# Designing a minibinder against a bacterial DUF669 protein

The target is a bacterial protein containing a DUF669 domain, and the sequence here may be only one domain of it. Its binding site includes a helical patch around W86, a strand face bearing F45, M56, R77, L79, R123 and Y125, and a loop carrying K50. Nothing here is measured: the structures are predictions, and every binding outcome is inferred from them.

Target sequence: MTLNNNQFERELGWDDEIQDDGEDFIILKPGNYDFVVKKFERGRFDGSEKMPACNMALVTITVEDPDTGRQVDVQNRILLHRKTEWTISAFFASLGMKKKGEKIKPQWNMIVGKVGKCKIKNREYNGNLYNEVDKFYRKEEEVVNQQASWGF

The starting binder, 79 residues with three helices: GPVTEEQEVEIFEELLELASEVYNDFDSEEADELIAEAFRILNYFVFEAERSEDEEERLEWYNEAMELVDEMKQFIADN

Predicted complex (target, then binder):
């Protein structure tokens, strides 16, 4: 189940915008990376036998490939549902926007430009490898307070 | 036999409940590792399982989910 509009599995109309240049071919070595939030979009999860339909945050983060020095985008899909609330919490904690046990209203409009640390692994689908965030690390308060985002 | 959709739903719901408890109630390296595994399995079951026609792959993920559920239960019981 992809985005609620089946963004990756539909034909394009003549007036549809395009952005993808096919630059997602860099496969990162599995490991830990510093990231920056590059983009946030609101989406919809259409539902399945495992999860009801719900809103979905489409978050693009950027990391640097240490082998090439190039920026690599990794898209993350975060469901807005009580059953998966801990995934929202983990993401916001990685940005320093949530402490453990704190009740927050997620400020999705404030996440672009925030920085954090994550673990990346590869996923195989239809014979192709993709980069995927395996874990968002909880931010230490001292690190957040000191931070220029890249290159710690 | 192959894993049924109903079996996947049952183990996934249990995994979500346990992951929520581990995430919210514990703060340790072991808890963090369990949550990383839960995040990985969640991404498969939510976004990839319906598109998979590979019965062996689905069984492998189901077994990993079963194992993680057992590990989280044991972790909670021990702490």
């Amino acid at each position: 189940m992809t985005l609620n509009n089946n963004q990756f599995e539909r034909e394009l109309g003549w007036d549809d915008e395009i952005q993808d240049d096919g630059e997602d071919f860099i496969i990162l070595k599995p490991g830990n990376y510093d990231f920056v939030v590059k983009k946030f979009e609101r989406g919809r999860f259409d539902g399945s036998e495992k999860m009801p339909a719900c809103n979905m945050a489409l978050v693009t983060i950027t990391v640097e490939d240490p082998d090439t020095g190039r920026q690599v985008d990794v898209q993350n899909r975060i469901l807005l549902h009580r059953k998966t609330e801990w995934t929202i919490s983990a993401f916001f904690a990685s940005l320093g926007m949530k402490k453990k046990g704190e009740k927050i209203k997620p400020q999705w409009n404030m996440i672009v430009g925030k920085v954090g640390k994550c673990k990346i692994k590869n996923r195989e689908y239809n014979g192709n490898l993709y980069n995927e965030v395996d874990k968002f690390y909880r931010k230490e308060e001292e690190v957040v307070n000191q931070q220029a985002s890249w290159g710690f | 036999g192959p894993v049924t959709e109903e079996q996947e739903v049952e183990i996934f719901e249990e995994l979500l409940e346990l992951a929520s408890e581990v995430y919210n109630d514990f703060d340790s390296e072991e808890a963090d590792e369990l949550i990383a595994e839960a995040f990985r399995i969640l991404n498969y079951f939510v976004f990839e399982a319906e598109r998979s026609e590979d019965e062996e792959e689905r069984l492998e993920w189901y077994n990993e989910a079963m194992e993680l559920v057992d590990e989280m239960k044991q972790f909670i019981a021990d702490n």

Each round alters the baseline, meaning the best design so far. Changes always name binder residues.

## The helices around target W86

A19, in binder helix 1, packs against target W86. What happens when A19G removes its methyl group? The variant comes out far behind in the prediction. Glycine only grazes W86, and binder F39 loses its packing on that ring. The methyl probably helps seat the tryptophan, and glycine also tends to loosen a helix.

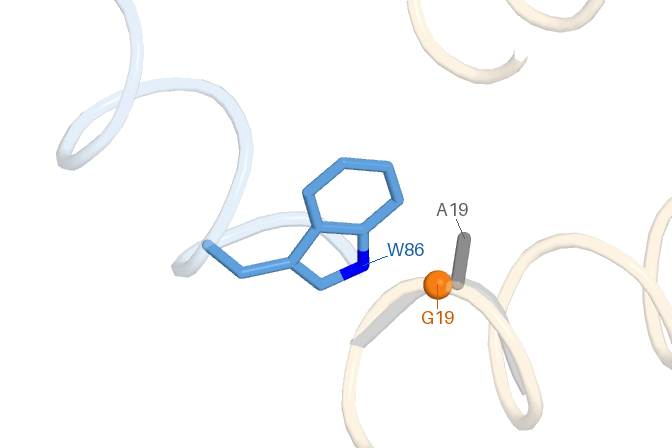
A19G beside target W86, with the old side chain in gray, the new one in orange and the target in blue. Each close-up shows one of several predicted models, with close polar atoms joined by dashes; a bond that most other predictions lack is treated as absent in the text.

I35 leans on target W86 from helix 2. How does the smaller, polar I35S fare? It comes out ahead in the prediction and joins the baseline. Serine still touches W86, and binder S20 now packs there while L42 stops doing so. A smaller residue may let the helices settle differently around the ring.

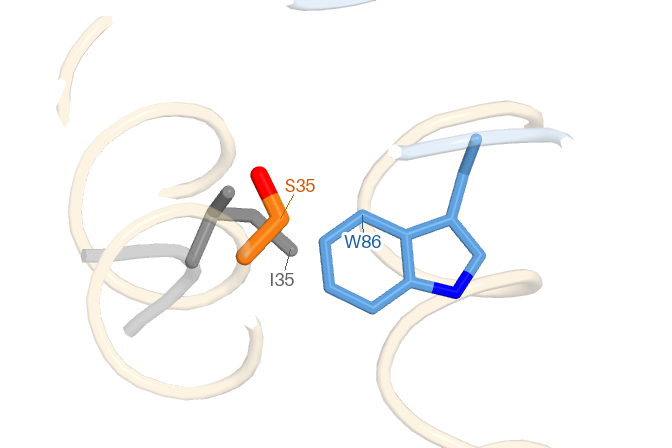
I35S next to target W86.

The next round combines A19L, E37A and F45L. Binder A19 touches target W86, E37 lies near the like-charged target D134, and binder F45 rests on target K50. What follows from altering all three? The prediction puts the variant far behind, with no reliable placement on the target. Leucine might crowd W86, but the changes cannot be judged separately.

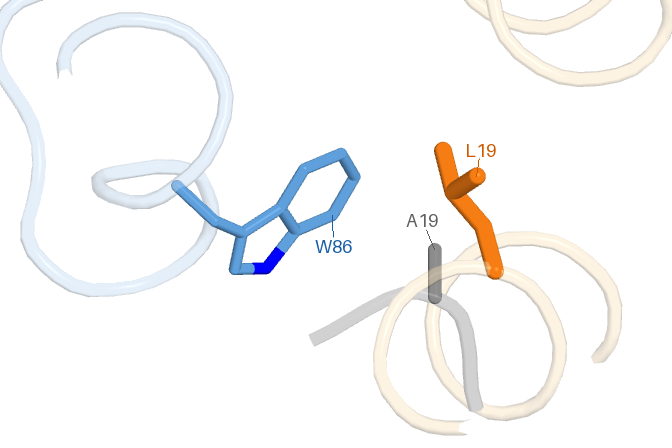
A19L and target W86.

## Charged and nonpolar positions along helix 2

Binder S20 packs on target W86, while E33 forms a salt bridge with target K135 and E48 with target R77 and R123. Where do S20R, E33P and E48K lead? This design falls far behind in the prediction, and its position on the target is uncertain. Proline can disrupt a helix, lysine could repel the arginines, and R20 may be too bulky. Any of these could contribute.

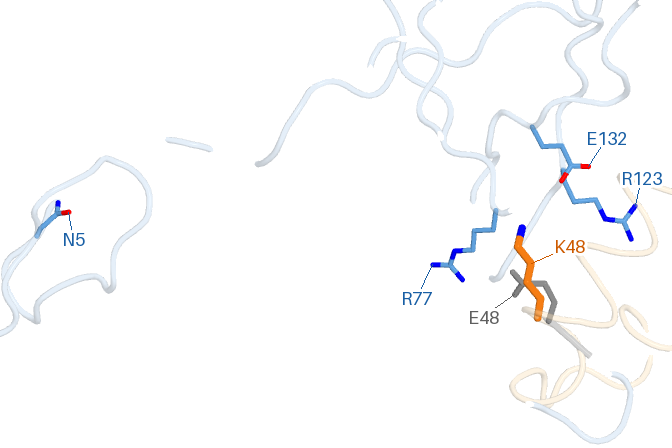
E48K with target R77, R123 and E132.

Binder L42 sits against target T84. Does L42I, which just moves a branch, make a difference? It comes out behind in the prediction. Isoleucine gives up the T84 packing and merely brushes target W86, and binder A38 loses its packing on that ring. Branching close to the backbone probably fits this spot less well.

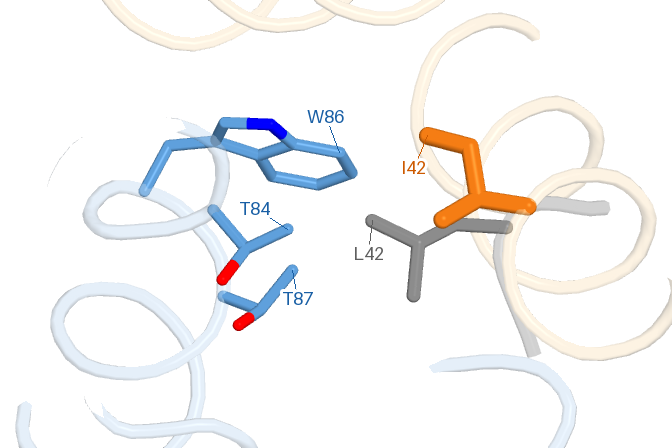
L42I among target T84, W86 and T87.

Binder E8 packs on and pairs with target K50, E33 pairs with target K135, and E48 with target R77 and R123. What do E8W, E33W and E48T do together? The result is far behind in the prediction. W8 still lies on K50, W33 finds no lasting partner, and T48 hydrogen-bonds to R123 and packs on it and target Y125. Losing the salt bridges at all three positions plausibly outweighs these contacts, though no one change is isolated.

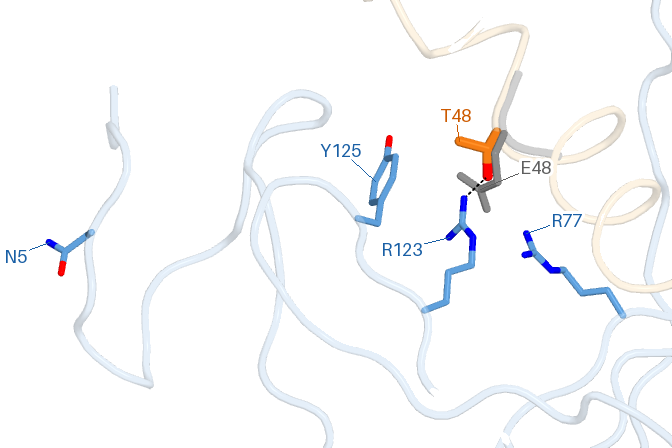
E48T near target R77, R123 and Y125.

F47, in binder helix 2, nestles among target F45, M56, R77 and L79. What does adding a hydroxyl through F47Y bring? The variant trails the baseline in the prediction. Tyrosine keeps the same neighbors, while binder Y23, some way off, loses a hydrogen bond to the backbone of target A90. The contacts offer no clear explanation, though a hydroxyl may be costly in this largely nonpolar pocket.

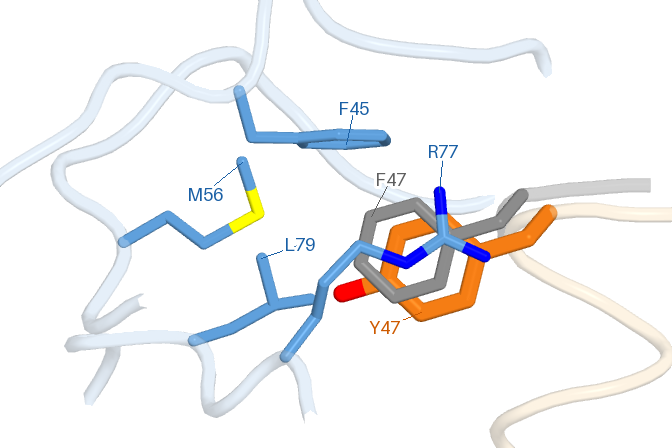
F47Y among target F45, M56, R77 and L79.

Binder E33 pairs with target K135. How does E33D, the same charge on a shorter arm, compare? In the prediction it comes out ahead, so it is carried forward. The salt bridge persists, binder L16 and the S35 backbone engage target W86, and the R40 backbone hydrogen-bonds to target R123. Binder S20, S35 and A38 no longer pack on W86. The shorter link may shift helix 2 into a better position.

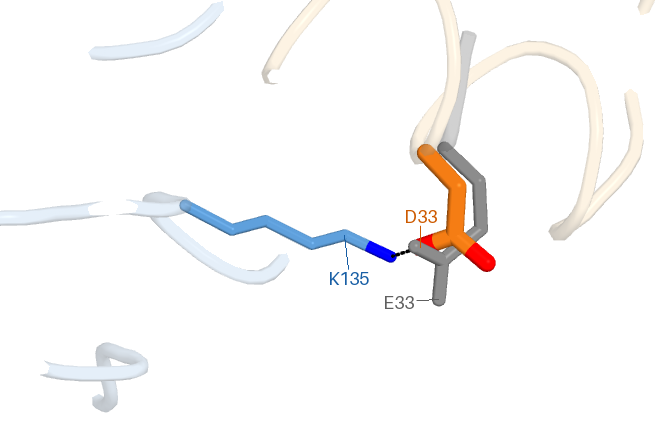
E33D and target K135.

Now take A36L, A38P and L42I. Binder A36 rests on target K135, A38 skims target W86, and L42 currently packs on target T84 and W86. How does this trio perform? It lands far behind in the prediction, with no dependable bound arrangement. A mid-helix proline is a likely culprit, but L36 adds bulk and L42I has already trailed on its own.

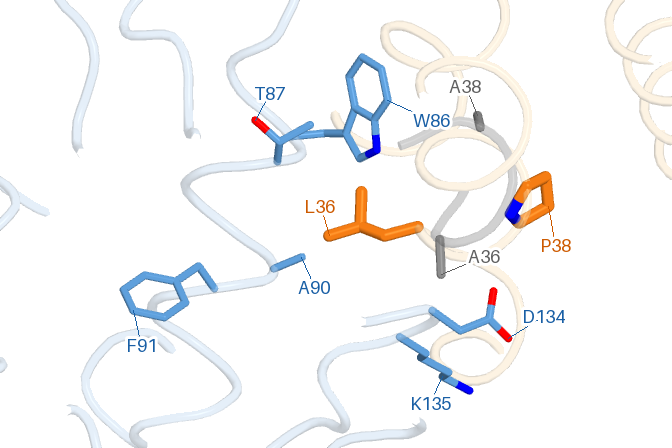
A36L and A38P, laid onto the earlier design's pose, near target W86, T87, D134 and K135.

## The loop after helix 2 and the edges of the interface

Binder R51 and E53, in the loop, have no stable target contact, and E57 in helix 3 only grazes target Y125. Do R51T, E53T and E57T matter? Together they come out ahead in the prediction, and all three enter the baseline. T51 hydrogen-bonds to Y125, while T53 and T57 have no lasting target partner. That bond may help anchor the loop, but the credit belongs to the group.

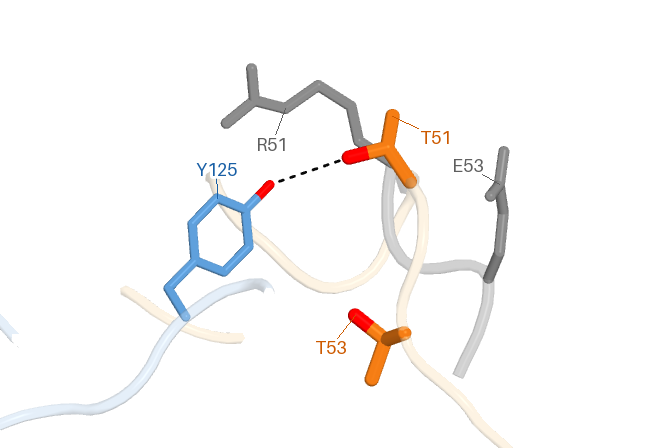
R51T and E53T near target Y125.

E5, early in binder helix 1, forms a salt bridge with target K50. What happens when E5K reverses its charge? The two designs come out level in the prediction, and the baseline stays. Lysine loses the bridge and just brushes target E49. This peripheral pair probably adds little, perhaps because binder E8 also pairs with K50.

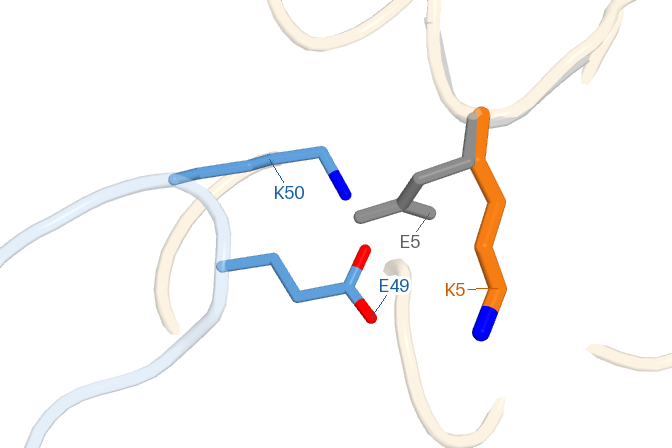
E5K beside target E49 and K50.

The binder F26 backbone hydrogen-bonds to target K100, and W61 packs on target R123. Binder E48 now pairs with R123, rests on target Y125 and hydrogen-bonds to target Y130. What comes of F26Y, E48L and W61Y? The prediction is about even, so none is kept. Y26 retains the backbone bond, L48 keeps only the Y125 packing, and Y61 skims target K50. Added packing by binder V9 and F12 may offset the losses, so the charge at 48 appears dispensable in this combination.

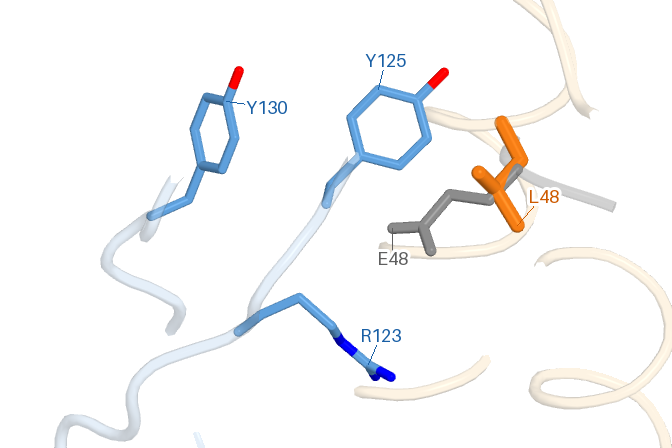
E48L with target R123, Y125 and Y130.

## The W86 patch, the strand face and the K50 loop

Binder S20 now sits at the very edge of target W86. Does removing its hydroxyl with S20A register? The variant comes out level in the prediction and is not adopted. Alanine touches the ring just as lightly, suggesting that either small residue serves.

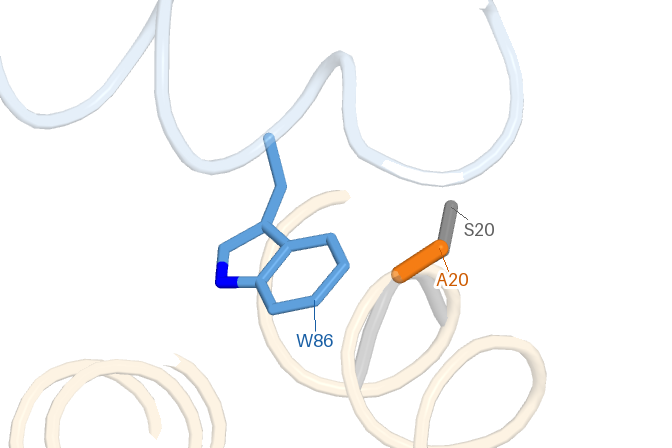
S20A beside target W86.

Binder F47 still occupies the pocket of target F45, M56, R77 and L79. How does an acid fare there, through F47D? It comes out behind in the prediction. Aspartate leaves the nonpolar contacts, forms salt bridges with target R77 and R123, and engages target Y125. Binder E48 meanwhile loses its own bridge to R123. The new charge pairs apparently do not replace a buried ring, and with F47Y this points to a nonpolar preference.

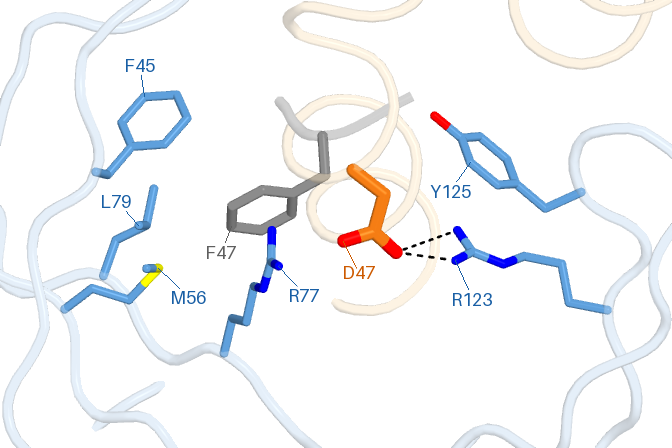
F47D amid target F45, M56, R77, L79, R123 and Y125.

F39, in binder helix 2, packs on target T87. What is the effect of trimming it with F39A? Neither design leads in the prediction, and F39 stays. Alanine makes only glancing contact with target W86 and T87. The ring seems to contribute little in this baseline, despite its size.

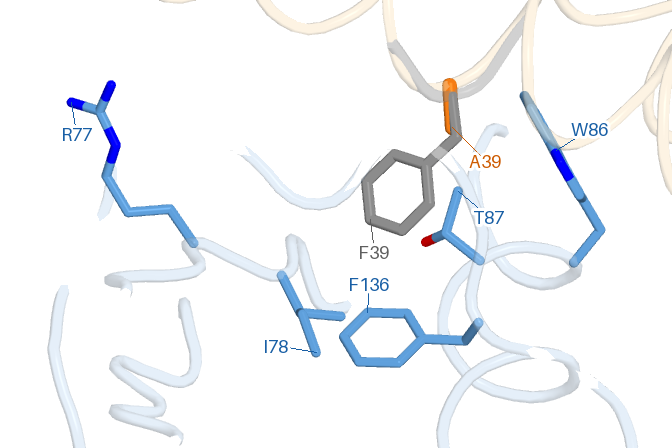
F39A near target W86, T87 and F136.

Binder Y23 lies across target W86, S89 and A90, its backbone bonded to target K100. In the loop, binder E50 skims target S48 and E49, and T51 hydrogen-bonds to target Y125. What do Y23D, E50Y and T51S yield? The prediction leaves this variant far behind. D23 packs only on W86, and neither loop residue holds a steady contact. Losing tyrosine's broad cover is a plausible cause, though the lost Y125 bond could also count.

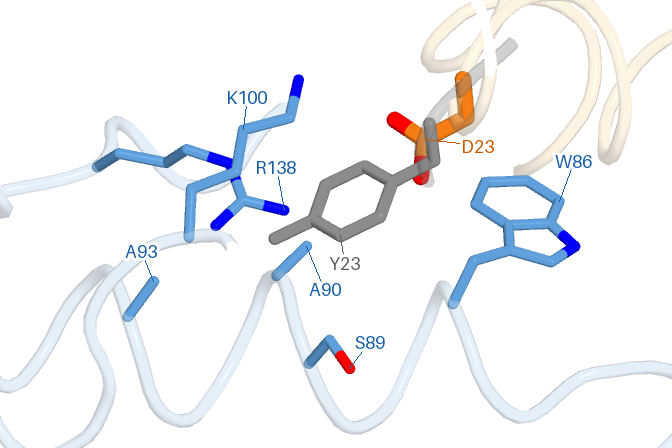
Y23D with target W86, S89, A90 and K100.

Binder E29 grazes target K135, binder F45 packs on target K50, and A49 lightly touches that same lysine. How do E29N, F45E and A49S compare? They come out far behind in the prediction. E45 packs on K50 and gains a salt bridge to it, but N29 and S49 have no lasting contacts, and binder E8 stops packing on K50. The ring may support the lysine's hydrocarbon stem better than an acid does, although its role is not isolated.

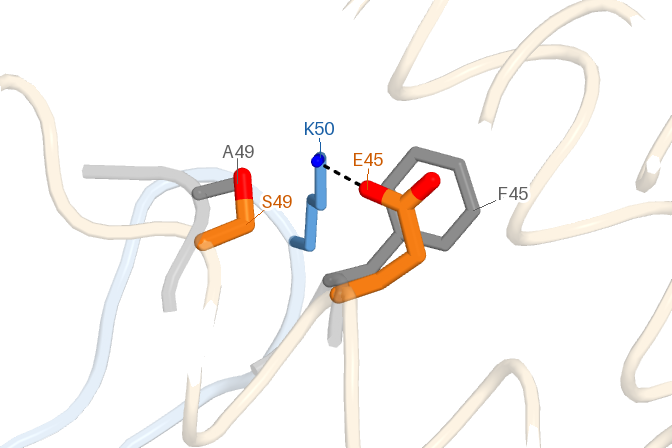
F45E and A49S around target K50.

## What this target wants from a binder

The best design carries E33D, I35S, R51T, E53T and E57T, and comes out far ahead of the start in the prediction.

Its sequence: GPVTEEQEVEIFEELLELASEVYNDFDSEEADDLSAEAFRILNYFVFEAETSTDEETRLEWYNEAMELVDEMKQFIADN

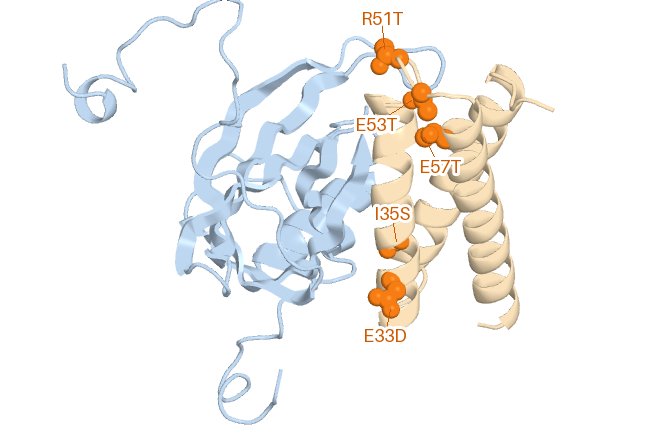
The final complex, with the target in pale blue, the binder in pale orange and the side chains that differ from the start as orange spheres.

Around target W86 and T84, the predictions favor careful sizing: alanine at binder position 19, serine over isoleucine at 35, and leucine over isoleucine at 42. On the strand face they favor phenylalanine at 47, over both tyrosine and aspartate. Opposite target K135, the short acid D33 is preferred to glutamate.

Evidence from grouped changes is less certain. It supports keeping binder Y23 across target W86, S89 and A90, binder F45 against target K50, and the threonines at 51, 53 and 57, with T51 bonded to target Y125. Binder positions 5, 20 and 39 tolerate the single changes tried.

The predictions argue against glycine at 19, and suggest avoiding prolines in helix 2 and removing several salt bridges at once. They also discourage trading an aromatic contact for a charge pair, since the designs that gain a salt bridge that way come out behind.